# Minibinder variants against RNA polymerase sigma factor SigI

Target, bacterial RNA polymerase sigma factor SigI: MFSRQKRDDTTLEQQVLQVQAGDEQLRQRLIEDYQPFIATSVSKVCKRYINQEQDDEFSIGLIAFNEAIDSFHEGKGSSFFTFARLVISRKVIDYIRQQKHHRRTVPLEYSDDSNETYTDEKSVSELSKSQFIENEHAWNRQIEIEEYNAQLQKYNLSFAELVKFSPKHQDAKRQAQKIAKIIYEQPEIRQYVMEKKRLPIKKILPLVDVSKKTIERNRKYILAVFILLNEDFIYLKEYVKEV

Starting binder: SDLDTVSDSEFMNLLNHLAAGKLNPEEIEAGFKLFDAFMFGGEDGITEDDRADLRATFRRLARQ

Co-folded model of the target and the binder:
């Protein structure tokens, strides 16, 4: 009779919100209980087994998981696990990239010490150092595109709609991008868009040099660009020219 | 608009596969370049080179 729900409360997301409100004992319990999730997430990014007691990448994953607890925002549509995996992946990849500039090598993987060939050489023998680095970047981009798609859905948008409704000409794209940037830079308007999932055209019109009809016609593309600006995407921004 | 070309429909499917985590790293890079060209970098959107890359990706997926 007590077990069916247990008041454990609810969901993991509610527990995260309780930690955000100051429950530090619960924070420690979440970090301890989810170390297997953290290790698996780090290992997937690194493509190797992670020793929780000796590998720096696991410590980076712990820091990232803790930051994900503080940054998580219920109502964005993603589960906490999806969000935390994204945060862990970004921080671990950034750490590896910084190590690449110092030593950059960790091509070893496994095997290293002996003859790694005798352990599981097949998964690694085909990767060059350069290919390993490109794979890490691709993995992080995939995670960010997943999150971007989830955010589009919250605004009732999709990739299919972006293809259909995006302006064809570069000048029209640049004009819409400027509008999205203005919205992002105005805190009151930005908050309105985050809450209502639509553009407050009456508030936008005085700030821009286009007609109401132009804003309405391009509203879906303007929202899609706003989402890219409003979220902390690292790898999507590397390819996006902010101008 | 030439949405009846195979490439446009396949581009939307590629982006959906990319978002679903079903692509290998090389395909992820190609999908990301197509996304960037579509959103910010391409005049008139998708180029013929982008379409060729897309077709190669789908040929590889079909051989699974």

All structures and outcomes here were computed predictions, and none was measured in a laboratory.

## Design 1: leucine 18 to glycine

Changing binder leucine 18 to glycine loosened the predicted hold on the target. Leu18 had rested against target Ile145, whereas the variant could not be placed reliably. Glycine probably cost both that nonpolar contact and some stability in the binder's first helix. The starting binder remained the reference.

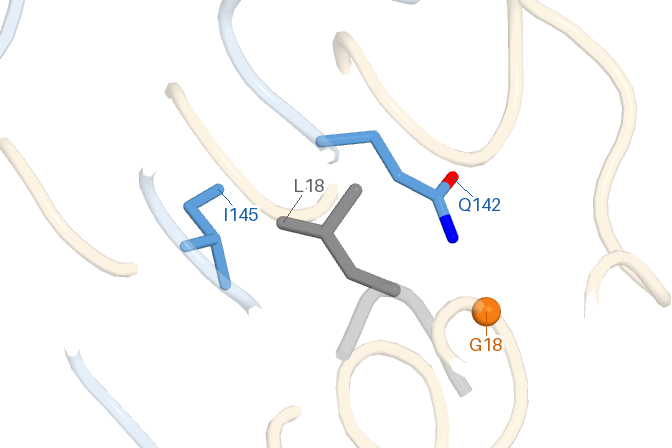
Leucine 18 to glycine near target Gln142 and Ile145, with the old side chain gray, the new residue orange and target residues blue. The close-ups each come from a single predicted structure, whose polar contacts are dashed; some don't hold up in repeat predictions, and the text doesn't count them.

## Design 2: leucine 15 to arginine, aspartate 44 to leucine

With leucine 15 to arginine and aspartate 44 to leucine, the modelled complex seemed far more loosely bound, and its arrangement became uncertain. Binder Leu15 had lain against target Phe159, while Asp44, in a binder loop, had no consistent partner. A charge on a nonpolar patch was the likelier cause, though neither change was tested alone. Both were dropped.

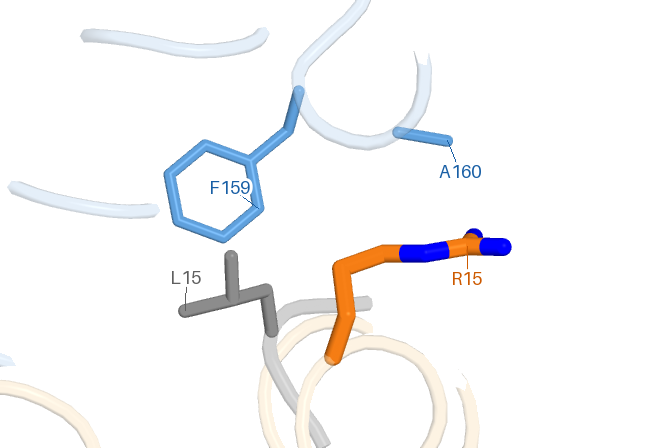
Leucine 15 to arginine beside target Phe159 and Ala160.

## Design 3: methionine 12 to threonine, glutamate 29 to asparagine

The predicted outcome of methionine 12 to threonine and glutamate 29 to asparagine was a much more stable complex. Binder Thr12 kept methionine's contact with target Ala160. On the binder's second helix, Asn29 replaced a salt bridge to target Arg141 with a hydrogen bond and also met target Ala138. The shorter, neutral side chain may have fitted better, but the credit could not be divided. This design became the reference.

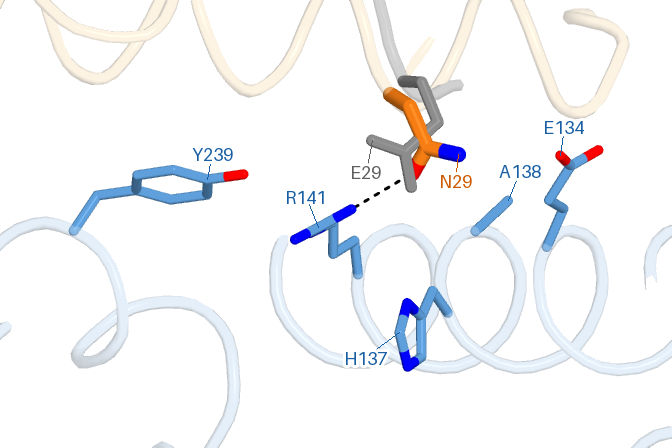
Glutamate 29 to asparagine among target Glu134, His137, Ala138, Arg141 and Tyr239.

## Design 4: phenylalanine 38 to proline, methionine 39 to tryptophan

Once phenylalanine 38 to proline and methionine 39 to tryptophan were introduced, the computed interaction weakened sharply. The original pair had covered target Leu162, Val163, Ser166 and Tyr221, with backbone hydrogen bonds to Lys173 and Tyr221. No dependable pose emerged for the variant. Proline may have distorted the helix, or tryptophan crowded the site. The reference stood.

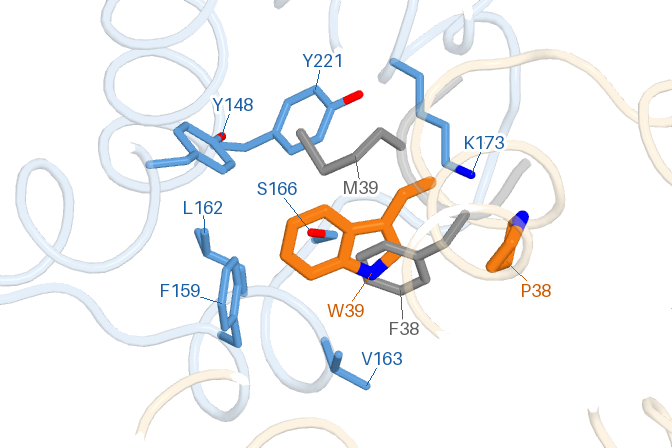
Phenylalanine 38 to proline and methionine 39 to tryptophan near target Leu162, Val163, Lys173 and Tyr221.

## Design 5: phenylalanine 38 to methionine, glycine 41 to arginine

The changes were phenylalanine 38 to methionine and glycine 41 to arginine; the predicted hold was looser. Binder Met38 kept target Leu162, Val163 and Lys173 but lost Ser166. Arg41, in a binder loop, reached target Tyr239 and formed a salt bridge with Glu242. Losses elsewhere, including binder Phe32's contact with target Tyr235 and binder Phe40's backbone bond to target Gln170, perhaps outweighed the gains. Neither change was kept.

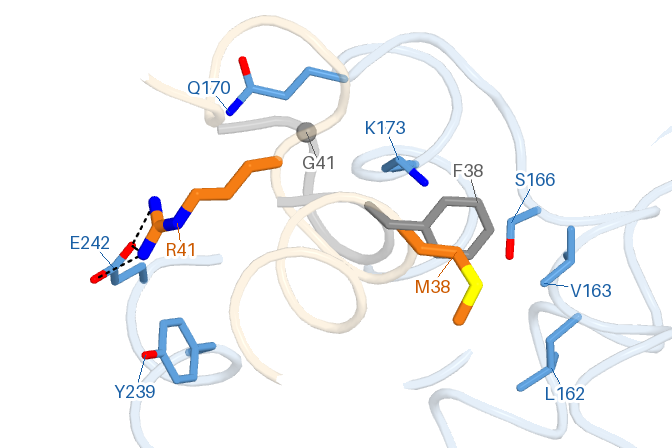
Phenylalanine 38 to methionine and glycine 41 to arginine near target Leu162, Ser166, Tyr239 and Glu242.

## Design 6: phenylalanine 38 to asparagine

With phenylalanine 38 to asparagine, the modelled complex seemed about as tightly bound. Binder Asn38 gave up the ring's packing but retained the backbone bond to target Lys173. New contacts, including a salt bridge from binder Asp8 to target Lys168, may have compensated. The ring appeared dispensable, though the reference kept it.

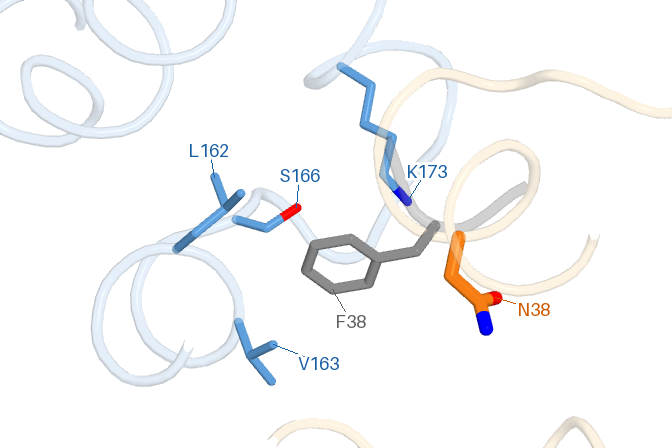
Phenylalanine 38 to asparagine beside target Leu162, Val163, Ser166 and Lys173.

## Design 7: alanine 20 to glutamate, lysine 33 to tyrosine, methionine 39 to leucine, glycine 41 to serine

Together, alanine 20 to glutamate, lysine 33 to tyrosine, methionine 39 to leucine and glycine 41 to serine greatly destabilized the predicted complex. Binder positions 20, 33 and 41 had little or no target contact before or after, and Leu39 preserved methionine's partners. Binder Phe38 slipped off target Leu162, but the contacts did not explain so large a decline. The reference was retained.

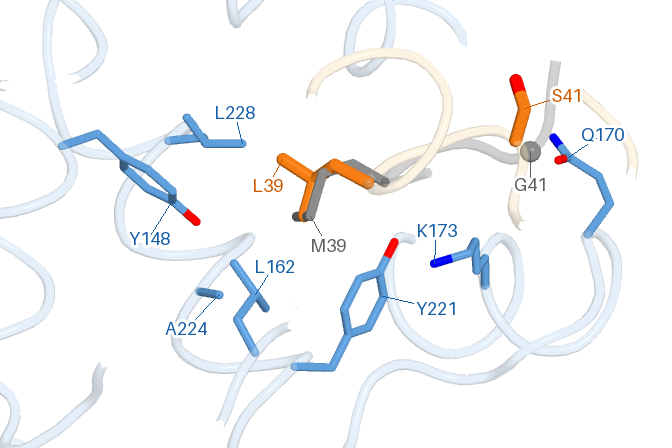
Methionine 39 to leucine and glycine 41 to serine near target Leu162, Gln170, Lys173 and Tyr221.

## Design 8: leucine 18 to phenylalanine, phenylalanine 32 to valine

After leucine 18 to phenylalanine and phenylalanine 32 to valine, the computed interaction weakened greatly. Binder Phe18 kept target Ile145 and added Phe159 and a backbone bond to Gln142. Binder Val32 touched target Arg141 and Tyr239 but lost Ile145, Tyr235 and Leu236, and neighbouring binder Phe35 also lost packing. Removing the ring at 32 seemed the likelier cause. Both changes were discarded.

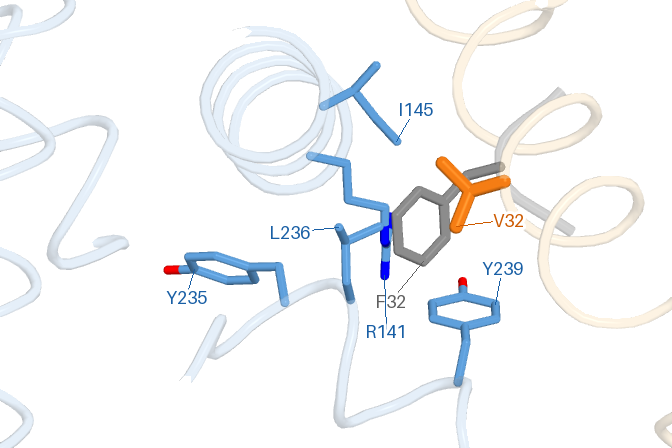
Phenylalanine 32 to valine among target Arg141, Ile145, Tyr235, Leu236 and Tyr239.

## Design 9: phenylalanine 35 to isoleucine

Changing phenylalanine 35 to isoleucine made the predicted hold far looser. The binder's ring had nestled against target Ile145, Tyr148 and Leu236, whereas isoleucine only grazed Ile145. Binder Phe38 and Met39 lost contacts too. Nonpolar character was apparently insufficient without the ring's reach and shape. Phe35 stayed in the reference.

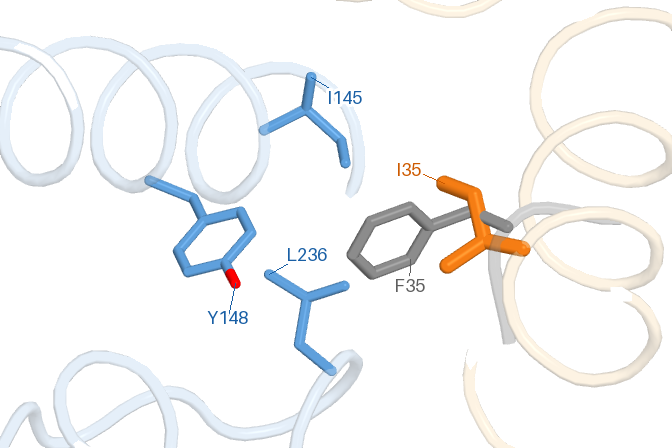
Phenylalanine 35 to isoleucine beside target Ile145, Tyr148 and Leu236.

## Design 10: leucine 18 to isoleucine

With leucine 18 to isoleucine, the modelled complex seemed more tightly bound. Binder Ile18 still met target Ile145 and now engaged Gln142 through both packing and a backbone hydrogen bond. Elsewhere, binder Thr12 reached target Phe159, and binder Glu26 hydrogen-bonded to target Gln131. Branching nearer the backbone may have seated the helix better. This design became the reference.

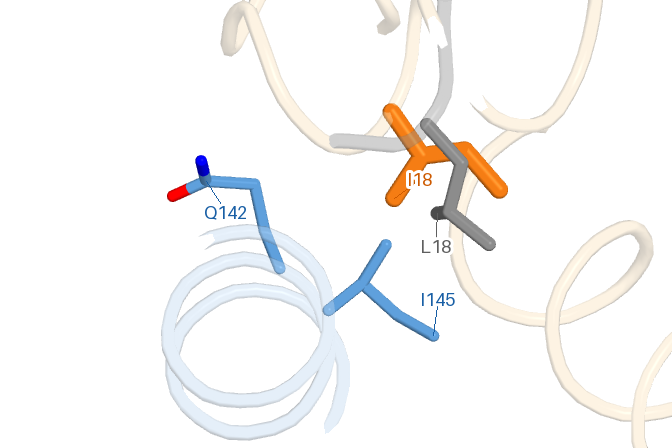
Leucine 18 to isoleucine beside target Gln142 and Ile145.

## Design 11: phenylalanine 11 to leucine, alanine 20 to proline

The predicted outcome of phenylalanine 11 to leucine and alanine 20 to proline was a much less stable complex. Binder position 11 still contacted target Val163, and position 20 still only brushed target Gln142. However, binder Ala19 lost target Ile145 and Asn149. Proline lacks the backbone amide hydrogen that helices use and may have displaced its neighbour, though the smaller residue at 11 could also have contributed. Neither change was carried forward.

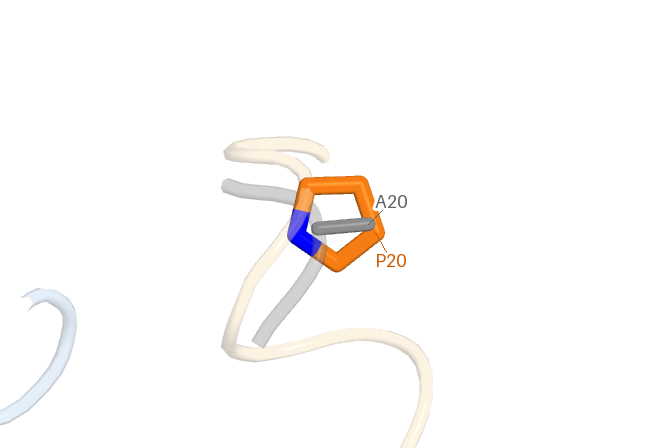
Alanine 20 to proline, with no target residue near enough to draw.

## Design 12: isoleucine 18 to leucine, alanine 19 to arginine

Once isoleucine 18 to leucine and alanine 19 to arginine were introduced, the computed interaction weakened severely, leaving no trustworthy pose. The first change undid design 10. Binder Ala19 had sat against target Ile145 and Asn149 with a backbone bond to Gln142, probably leaving too little room for arginine. The reference stood.

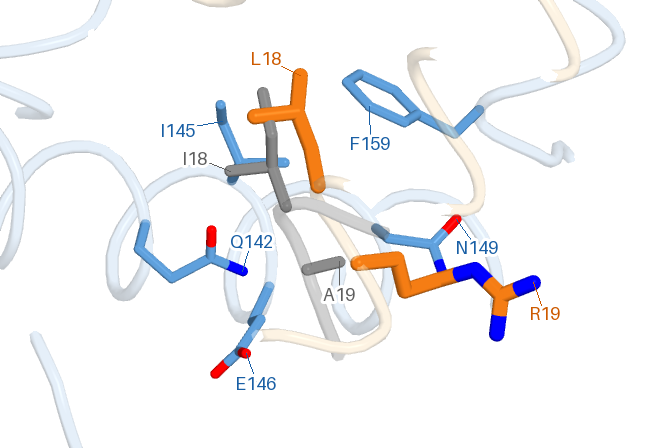
Isoleucine 18 to leucine and alanine 19 to arginine near target Gln142, Ile145, Glu146 and Asn149.

## Design 13: aspartate 36 to glutamate

The change was aspartate 36 to glutamate; the predicted hold was neither appreciably tighter nor looser. The longer binder side chain stayed against target Tyr239 and added a hydrogen bond to it, while binder Phe40 lost target Gln177. These effects may have cancelled. The reference kept Asp36.

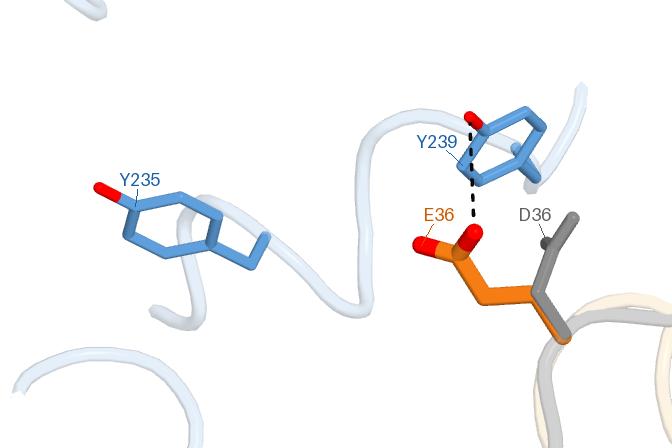
Aspartate 36 to glutamate beside target Tyr235 and Tyr239.

## Design 14: isoleucine 18 to arginine

With isoleucine 18 to arginine, the modelled complex seemed far more loosely bound. Binder Ile18 had fitted against target Gln142 and Ile145, but the variant's placement was uncertain. A long, charged side chain presumably suited this partly nonpolar site poorly. The reference was unchanged.

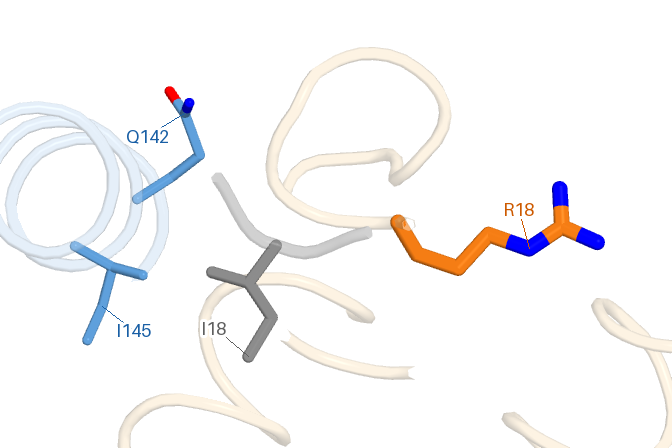
Isoleucine 18 to arginine, overlaid on the reference pose beside target Gln142 and Ile145.

## Design 15: aspartate 2 to phenylalanine, threonine 12 to valine, glutamate 26 to aspartate, aspartate 36 to glutamate

Together, aspartate 2 to phenylalanine, threonine 12 to valine, glutamate 26 to aspartate and aspartate 36 to glutamate stabilized the predicted complex. Binder Val12 kept target Ala160 and traded Phe159 for Val163, while binder Phe35 picked up target Phe159. Binder position 2 still had no consistent partner, Asp26 lost the hydrogen bond to target Gln131, and binder Glu36 stayed against target Tyr239. Replacing threonine's hydroxyl with a methyl plausibly suited the nonpolar patch, but that change was not isolated. All four entered the reference.

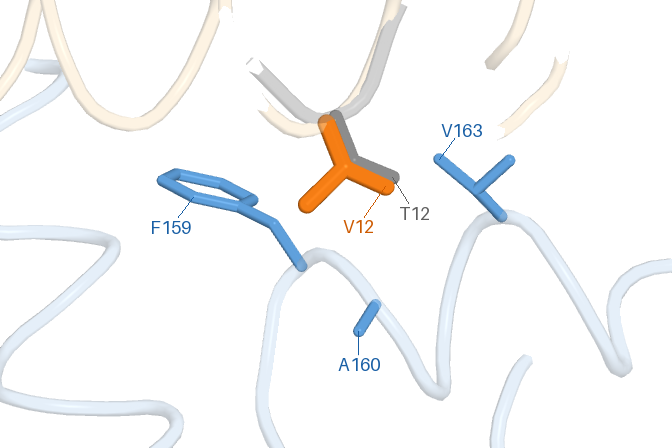
Threonine 12 to valine beside target Phe159, Ala160 and Val163.

## The resulting binder

Design 15 ranked best overall, with predicted binding far stronger than the start's. It carried Phe2, Val12, Ile18, Asp26, Asn29 and Glu36.

Final sequence: SFLDTVSDSEFVNLLNHIAAGKLNPDEINAGFKLFEAFMFGGEDGITEDDRADLRATFRRLARQ

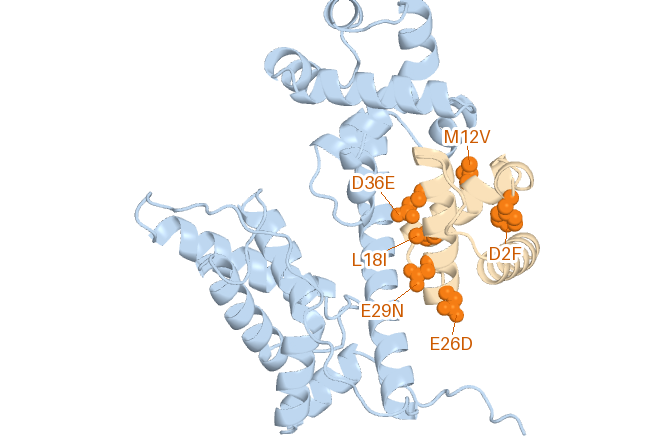
The whole final complex, with the target pale blue, the binder pale orange and side chains that differ from the start as orange spheres.

## What the predictions favored against SigI

The predictions favored a largely nonpolar face spread over two binder helices. On the second, an aromatic ring at 35, against target Ile145, Tyr148 and Leu236, had the clearest support, and a ring at binder position 32 probably mattered too. Binder Met39 and Phe40 supplied packing and backbone hydrogen bonds. Position 38 tolerated asparagine, 36 accepted either acidic residue, and a short amide at 29 was part of a large improvement.

On the first helix, isoleucine was the best residue tried at 18, facing target Gln142 and Ile145. Combined changes suggested a compact side chain at binder position 12, a nonpolar one at 15 and a small one at 19.

The predictions disfavored glycine or arginine at 18 and isoleucine at 35. On the less direct evidence of paired changes, they also argued against arginine at 15 or 19, a small residue at 32, and proline in either helix. Added hydrogen bonds or salt bridges did not reliably tighten predicted binding, so preserving the central nonpolar packing appeared to come first.